The starting design is a 65-residue minibinder, rich in strands and with a very acidic loop, that settles into no reliable pose on its target, a GLEYA adhesin domain-containing protein from Dothideomycetes. Every structure here is modeled, so each effect on binding is a prediction rather than a measurement.

Target: MTMYGNSDTKTYASTNGFLSIMQGSSVYQAVALPSSTLPNNTACPFWDDLKLYGASPDQGIFYSFNAAGTTVTYDYLLGRAGVPSEIYHFQVVYSTGAPGVFVYKYISVGSGNNGVDASVGIQGGNGFVQFSLDVADITPGMTITCDTNKSTCVAS

Starting design: MSARKVNLPLSDEPERVELDDDIIAAYRRGENRFAVYVADDDDDADDIVLKLDFDKARAGEIEVV

In silico complex, binder last:
């Protein structure tokens, strides 16, 4: 996996809605990117104080590979801390055929939250993109493509 | 907090599998899909970090940090 020209096979998925290489973190306080509280190379599909509730048997962090093993999908299905009724379901897709490109797919983002307390974007040691911070700009069915080769995050 | 290596059973069916006394369970949902979640319905997790090594993660080997 490559992010801003840095590569590692070791990836770290946090219950607080981010994915990093080389180093993991469990920091829950979402702030503007770039952040020194995050690992240097971190993808933030929905960085927020999210929580995995055991009473919700569908909740977890999931991962899958395509048949060729060239595309990985990280799938987050979580609640929000203190608000177990708000469901957050989103994915990060990475393919070795598109190095440094991260695709965020949103299925649900809390009923009425939509990112009002979240940091969304991507950071590395030599660049970052803040797609949204503390604004209700994330919607179900939305896709964000973060290209660390161009330092862009584009919604579709 | 110390890294804990977990070997997840591979299954073609969605099922919960408890691994030791820890709250982590995993199962395969269809082809090449794995799930890691809290197995105890009275417990919550807000500080879990899953370490996934691409060379091993497809075989179901992960670490919890």
């Amino acid at each position: 996996m490559t992010m801003y020209g840095n590569s590692d096979t070791k990836t770290y998925a946090s219950t607080n809605g981010f994915l990093s290489i080389m180093q993991g973190s469990s920091v829950y306080q979402a702030v503007a990117l770039p952040s020194s509280t995050l690992p240097n190379n971190t993808a933030c599909p929905f960085w927020d104080d999210l929580k995995l509730y055991g009473a919700s048997p569908d909740q977890g962090i999931f991962y899958s590979f395509n048949a060729a093993g060239t595309t990985v999908t990280y799938d987050y299905l979580l609640g929000r801390a203190g608000v177990p009724s708000e469901i957050y379901h989103f994915q990060v897709v990475y393919s070795t055929g598109a190095p440094g490109v991260f695709v965020y797919k949103y299925i649900s983002v809390g009923s009425g939250n939509n990112g009002v307390d979240a940091s969304v974007g991507i950071q590395g040691g030599n660049g970052f993109v803040q797609f949204s911070l503390d604004v209700a700009d994330i919607t179900p069915g939305m896709t964000i493509t973060c290209d660390t080769n161009k330092s862009t995050c584009v919604a579709s | 907090m110390s890294a804990r290596k977990v070997n997840l059973p591979l299954s073609d069916e969605p099922e919960r599998v408890e691994l030791d006394d820890d709250i982590i369970a995993a199962y395969r949902r269809g082809e090449n899909r794995f799930a890691v979640y809290v197995a105890d319905d009275d417990d919550d997790a807000d500080d879990i970090v899953l370490k996934l090594d691409f060379d091993k993660a497809r075989a179901g080997e992960i670490e919890v940090v």

Each variant changes the binder and is compared with the incumbent, the best design so far.

## Variant 1

With no starting contacts to go on, what do Phe34Leu and Leu52Gln, in strands, and Ala45Leu, in a loop, do together?

Prediction: The combination is computed to be unfavorable. There is still no dependable pose to explain why.

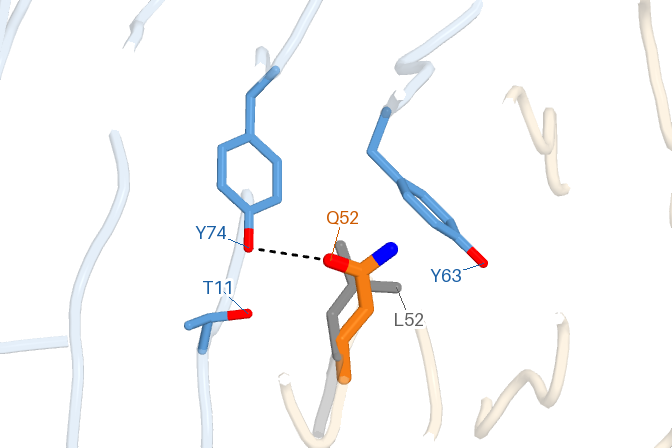
Leu52Gln near target Thr11, Tyr63 and Tyr74, with the old side chain gray, the new one orange and target residues blue. These views use one predicted model apiece and draw its polar contacts as dashes; the text follows the consensus of the predictions, so the two can differ.

## Variant 2

Loop residue Lys56 has no established contacts either. What follows from Lys56Pro?

Prediction: Predicted affinity rises, and this becomes the incumbent. A pose emerges, with Pro56 against target Phe65 and Gly69. Proline may stiffen the loop while giving the aromatic ring a nonpolar partner.

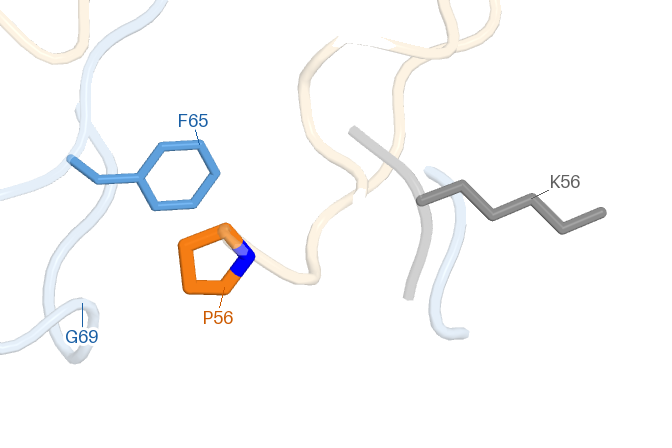
Lys56Pro in superimposed binders, with target Phe65 and Gly69.

## Variant 3

Loop residue Asp43 makes a backbone hydrogen bond with target Gly54. In a strand, Leu50 makes one with target Ala13 and touches Ile61, while Lys51 lies against target Lys10 and Tyr12. How do Asp43Gln, Leu50Met and Lys51Ser fare?

Prediction: They are expected to hurt badly, and the pose becomes uncertain. Weaker strand packing is plausible, but no single change can be blamed.

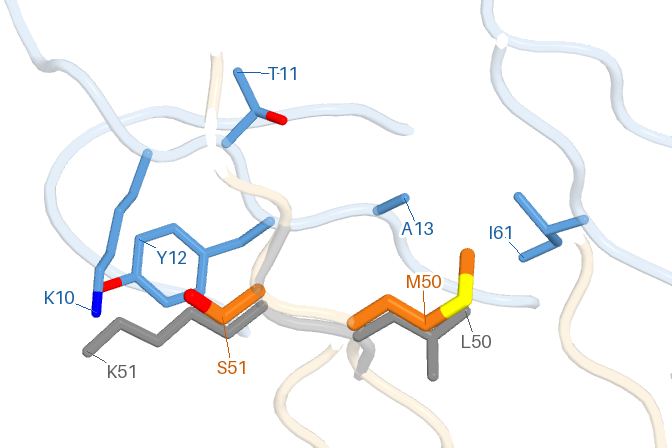
Leu50Met and Lys51Ser with target Lys10, Tyr12, Ala13 and Ile61.

## Variant 4

Loop residue Asp41 bonds to target Ala55 through the backbone. Strand residue Leu52 pairs with target Thr11 and touches Tyr63 and Tyr74, and its neighbor Asp53 forms a salt bridge with target Lys10. What about Asp41Pro, Leu52Ile and Asp53Pro?

Prediction: The trio is computed to be favorable and is carried forward. Pro41 and Ile52 preserve their predecessors' contacts, Ile52 adds a hydrogen bond to target Thr11, and Pro53 only grazes the target. Backbone rigidity and isoleucine's preference for strands may outweigh the lost salt bridge.

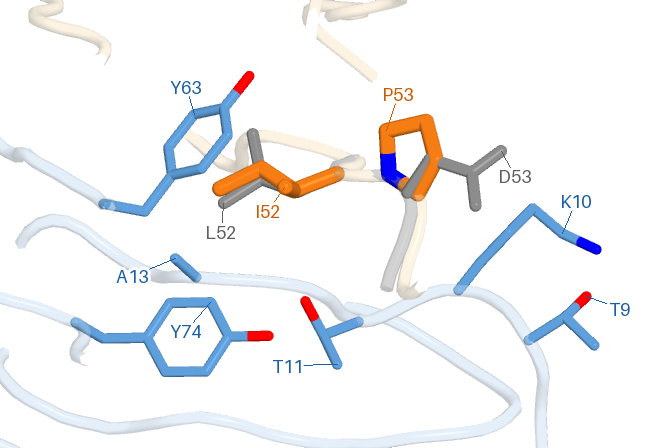
Leu52Ile and Asp53Pro with target Lys10, Thr11, Tyr63 and Tyr74.

## Variant 5

Strand residue Val49 rests on target Tyr12, Gly24, Ser25 and Ser26. What does Val49Tyr do?

Prediction: Predicted affinity rises, so Tyr49 stays. It trades target Ser26 for Ser14, while binder Asp47 picks up a hydrogen bond to that Ser26. A broad ring probably covers this patch better than valine.

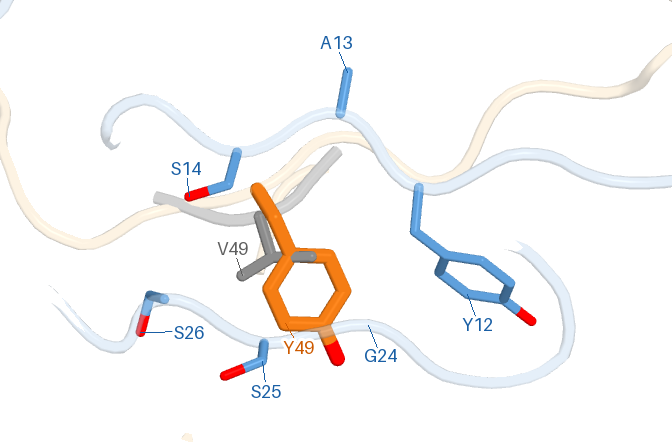
Val49Tyr with target Tyr12, Ser14, Gly24, Ser25 and Ser26.

## Variant 6

Val38, in a strand, touches target Gly54. How does Val38Pro compare?

Prediction: It is expected to hurt, so valine remains. Pro38 adds contact with target Leu52, and binder Asp44 hydrogen-bonds to target Gly54, gains that leave the decline unexplained.

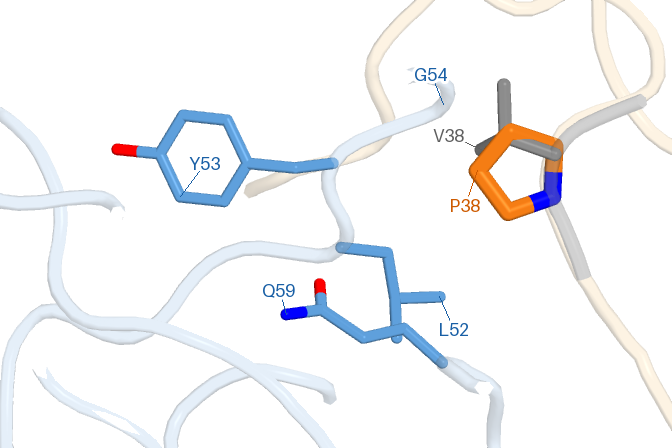
Val38Pro with target Leu52, Tyr53 and Gly54.

## Variant 7

Strand residue Tyr27 has no lasting target contact. Loop residue Asp47 hydrogen-bonds to target Thr15, Asn16 and Ser26, touches Tyr28 and lies near Asp49. What comes of Tyr27Gln with Asp47Asn?

Prediction: The pair is computed to be favorable and is adopted. Asn47 keeps the bonds and packing without the negative charge, plausibly easing repulsion from target Asp49, though binder Asp46 now approaches that residue. Gln27 stays off the interface, and its share is unknown.

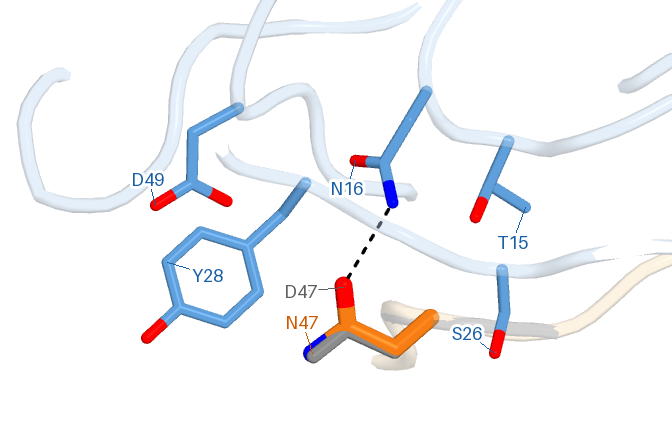
Asp47Asn with target Thr15, Asn16, Ser26, Tyr28 and Asp49.

## Variant 8

Ile52 pairs with target Thr11 and nestles against Tyr63 and Tyr74. What is the effect of Ile52Tyr?

Prediction: Predicted affinity falls steeply, and no credible pose remains. Another ring is probably too bulky beside the two target tyrosines.

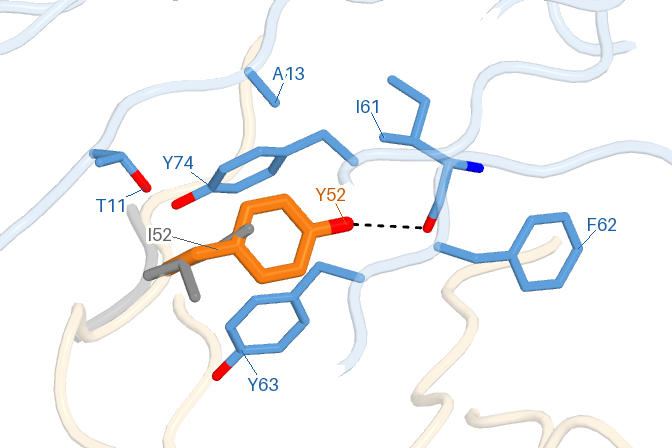
Ile52Tyr with target Thr11, Tyr63 and Tyr74.

## Variant 9

Strand residue Phe34 pairs with and packs against target Tyr63, Val36 pairs with target Ile61, and Ile52 meets the two target tyrosines. How do Phe34Lys, Val36Ala and Ile52Leu fare?

Prediction: They are computed to be strongly unfavorable, and the pose dissolves. Leucine at 52 supported a pose earlier, so suspicion falls on the other two changes, which strip nonpolar bulk from a pairing strand.

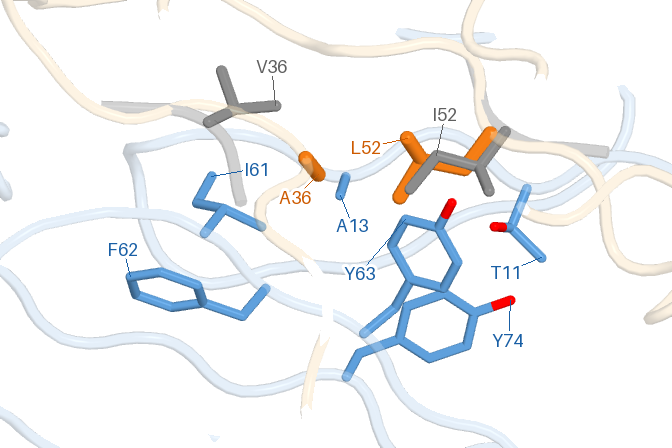
Ile52Leu and Val36Ala with target Thr11, Ile61, Tyr63 and Tyr74.

## Variant 10

Ile62, in the binder's last strand, leans on target Tyr63. What does Ile62Leu do?

Prediction: It is expected to hurt greatly here, leaving the pose unresolved. The old contact does not explain so large a response to an isomer.

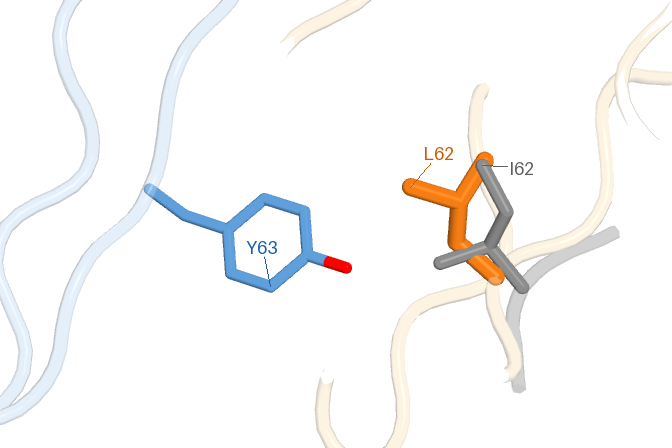
Ile62Leu with target Tyr63.

## Variant 11

Strand residue Arg29 brushes target Phe62, and Lys51 lies along target Lys10 and Tyr12. Loop residue Ala59 hydrogen-bonds to target Tyr63 and touches Phe65. What about Arg29Leu, Lys51Tyr and Ala59Leu?

Prediction: Predicted affinity falls. Leu29 now packs against target Phe62 and Tyr51 keeps the same neighbors. Leu59 touches both of alanine's partners but loses the hydrogen bond, a possible cause.

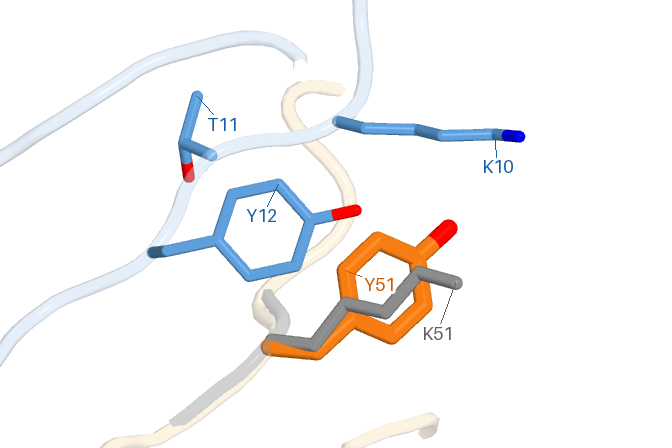
Lys51Tyr with target Lys10, Thr11 and Tyr12.

## Variant 12

Strand residue Arg33 touches target Ser64, while Phe34 and Ile52 both meet target Tyr63. What follows from Arg33Met, Phe34Ala and Ile52Val?

Prediction: The set is computed to be highly unfavorable, with no trustworthy pose. Shrinking two side chains around target Tyr63 may leave a gap, although neither change is isolated.

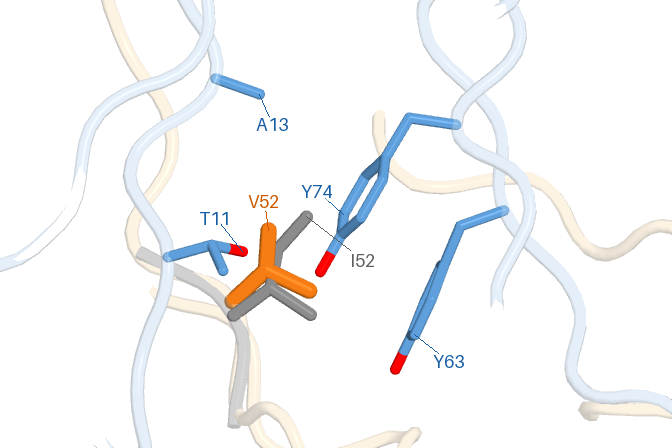
Ile52Val with target Thr11, Tyr63 and Tyr74.

## Variant 13

Loop residue Asn32 pairs with target Phe65, and Tyr49 covers the patch by target Tyr12. Loop residue Phe54 pairs with target Thr9 and touches Met1, Phe65, Val72, Tyr94 and Thr96. How do Asn32Leu, Tyr49Val and Phe54Leu compare?

Prediction: Predicted affinity falls sharply. Leu32 loses its backbone bond, Val49 gives up target Ser14 and Gly24, and Leu54 reaches only target Met1, Thr9 and Thr11. Reversing the earlier gain at 49 likely contributes.

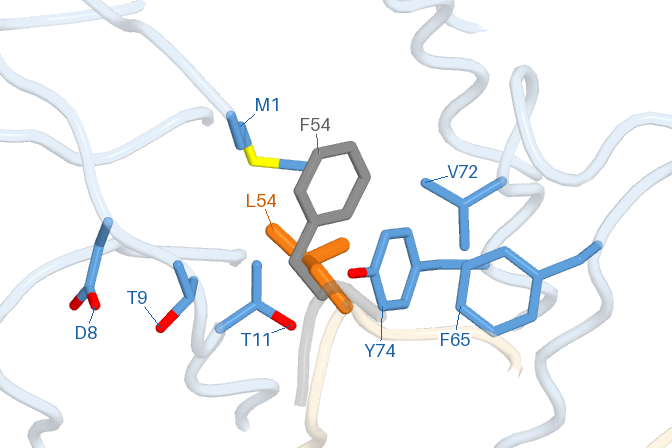
Phe54Leu with target Met1, Thr9, Thr11, Phe65 and Val72.

## Variant 14

Lys51 runs alongside target Lys10 and Tyr12. What does Lys51Arg do?

Prediction: Predicted affinity is essentially unchanged, and the incumbent stands. Arginine touches the same residues, suggesting that either long side chain serves.

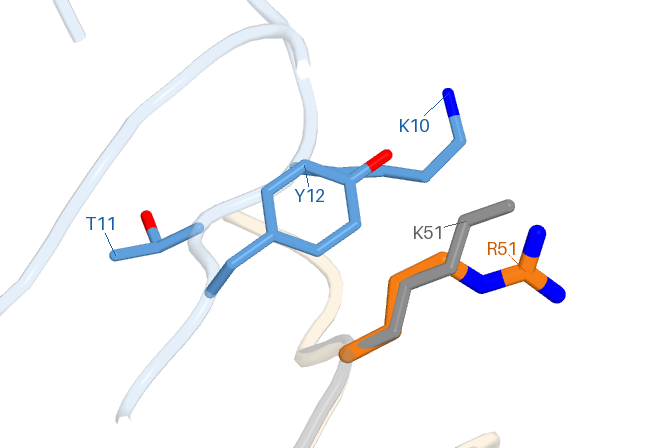
Lys51Arg with target Lys10, Thr11 and Tyr12.

## Variant 15

Val38 now touches target Leu52 and Gly54, Tyr49 sits by target Tyr12, and Phe54 spreads from target Met1 to Phe65. What comes of Val38Pro, Tyr49Phe and Phe54Leu?

Prediction: Together they are expected to help, giving a new incumbent. Phe49 keeps tyrosine's contacts, so the hydroxyl seems dispensable. Leu54 rests on target Met1, Thr9 and Lys10. Pro38 keeps valine's partners, while binder Asp44 bonds to target Gly54 and Ala45 meets target Leu52. Pro38 and Leu54 both appeared in unfavorable variants, so context evidently matters.

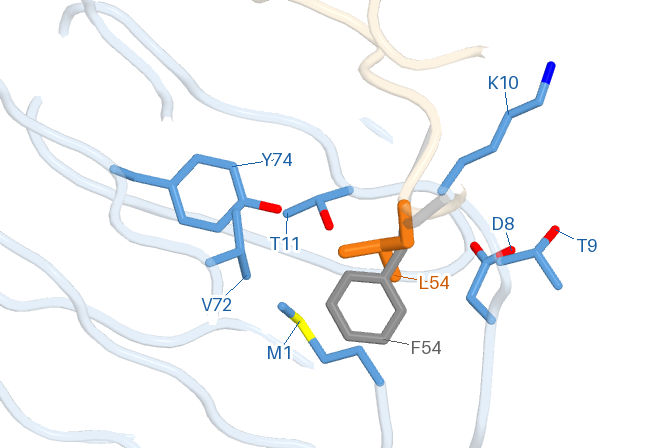
Phe54Leu with target Met1, Thr9, Lys10, Val72 and Tyr74.

## Variant 16

Asp43 pairs with target Gly54, while Ala59 bonds to target Tyr63 and touches Phe65. How do Asp43Gln and Ala59Ile fare?

Prediction: They are computed to be very unfavorable. Gln43 keeps its backbone bond, but Ile59, though touching target Tyr63, loses the hydrogen bond and the Phe65 contact. As with leucine, bulk at 59 may displace the loop.

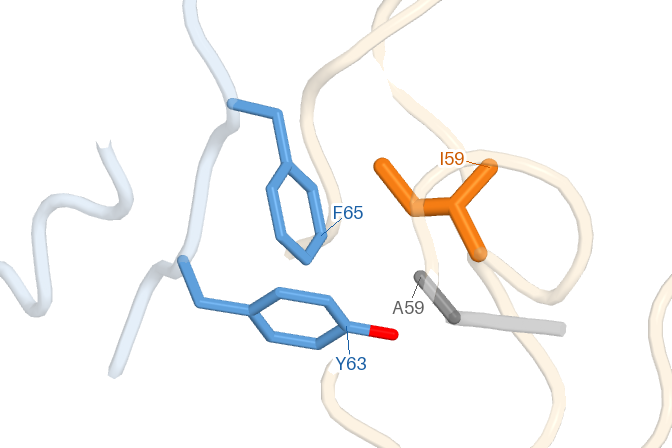
Ala59Ile with target Tyr63 and Phe65.

## Variant 17

Leu50 pairs with target Ala13 and packs against Ile61. What is the effect of Leu50Glu?

Prediction: Predicted affinity falls a long way, and the binder has no settled pose. Burying a carboxylate in this nonpolar spot is probably costly.

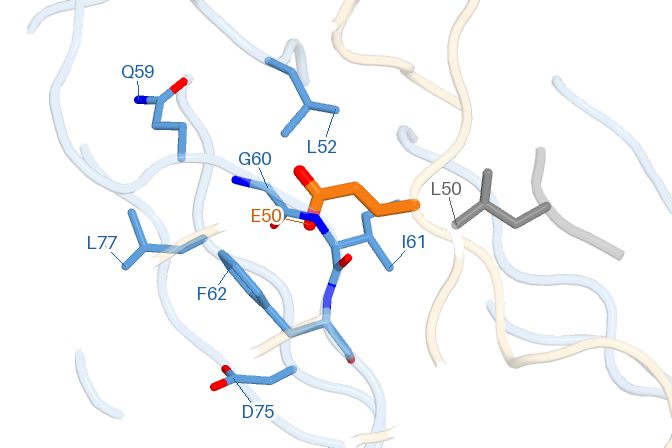
Leu50Glu in superimposed binders, with target Leu52, Ile61 and Phe62.

## Variant 18

Pro38 touches target Leu52 and Gly54, and loop residue Asp55 skims target Thr9. What about Pro38Val with Asp55Gly?

Prediction: The pair is expected to hurt considerably. Val38 keeps proline's partners and Gly55 grazes target Phe65, but binder Ala45, Leu54 and Pro56 each lose a contact. Glycine may loosen the loop, though the reversal at 38 could also matter.

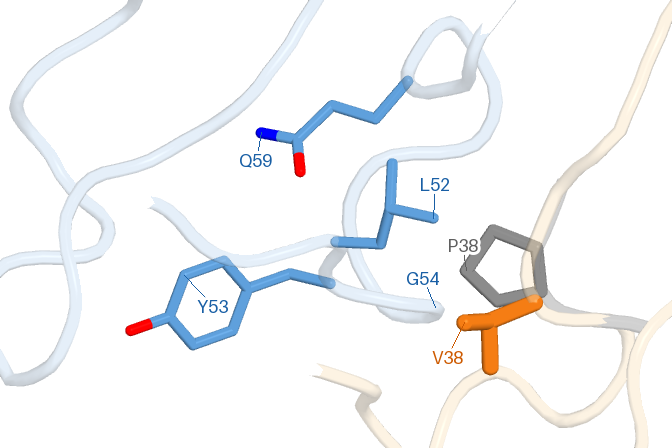
Pro38Val with target Leu52, Tyr53 and Gly54.

## Variant 19

Loop residue Ala57 makes no consistent target contact, and Ile62 leans on target Tyr63. What do Ala57Asp and Ile62Leu do?

Prediction: Predicted affinity rises, and both are kept. Asp57 stays off the target, Leu62 only brushes target Tyr63, and Pro38 gains target Tyr53. These contacts do not explain why Ile62Leu, so damaging earlier, is tolerated with a partner change and a different incumbent.

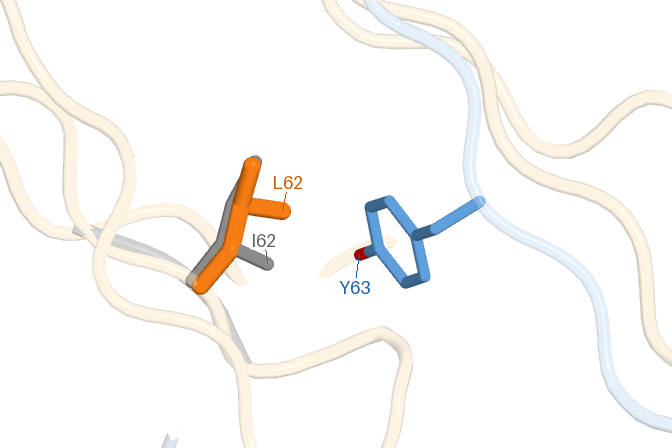
Ile62Leu with target Tyr63.

## What the target wants

This last incumbent is the best design overall, with a confidently modeled interface and predicted binding far better than at the start.

Final design: MSARKVNLPLSDEPERVELDDDIIAAQRRGENRFAVYPADPDDDADNIFLKIPLDPDRAGELEVV

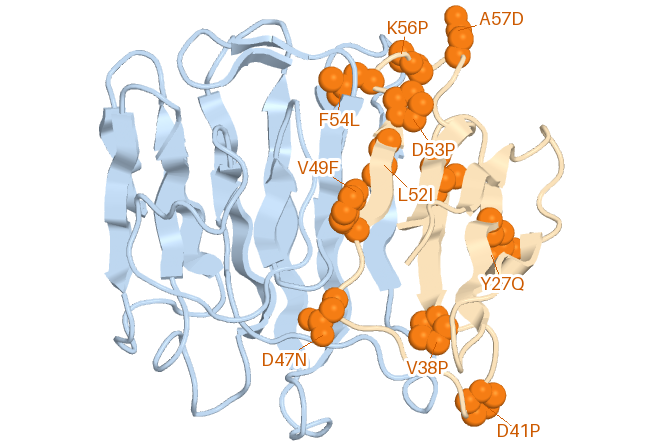
The final complex, with the target pale blue, the binder pale orange and side chains that differ from the start as orange spheres.

The predictions favor backbone pairing along two stretches. Binder residues 48, 50, 52 and 54 pair with target Thr15, Ala13, Thr11 and Thr9, and binder residues 32, 34 and 36 with target Phe65, Tyr63 and Ile61. The loop at binder positions 41 to 45 adds backbone bonds around target Gly54.

On that frame, the models prefer an aromatic ring at 49 by target Tyr12, leucine at 50 against target Ile61, and a medium aliphatic side chain such as isoleucine at 52. Lysine or arginine suits 51, and proline suits 56 against target Phe65. Evidence from combined changes also supports phenylalanine at 34, neutral asparagine at 47 and small alanine at 59.

The predictions argue against negative charge at 50 and tyrosine at 52, and less directly against bulk at 59 or smaller side chains around target Tyr63. Choices at 38, 54 and 62 appear to depend on the rest of the binder.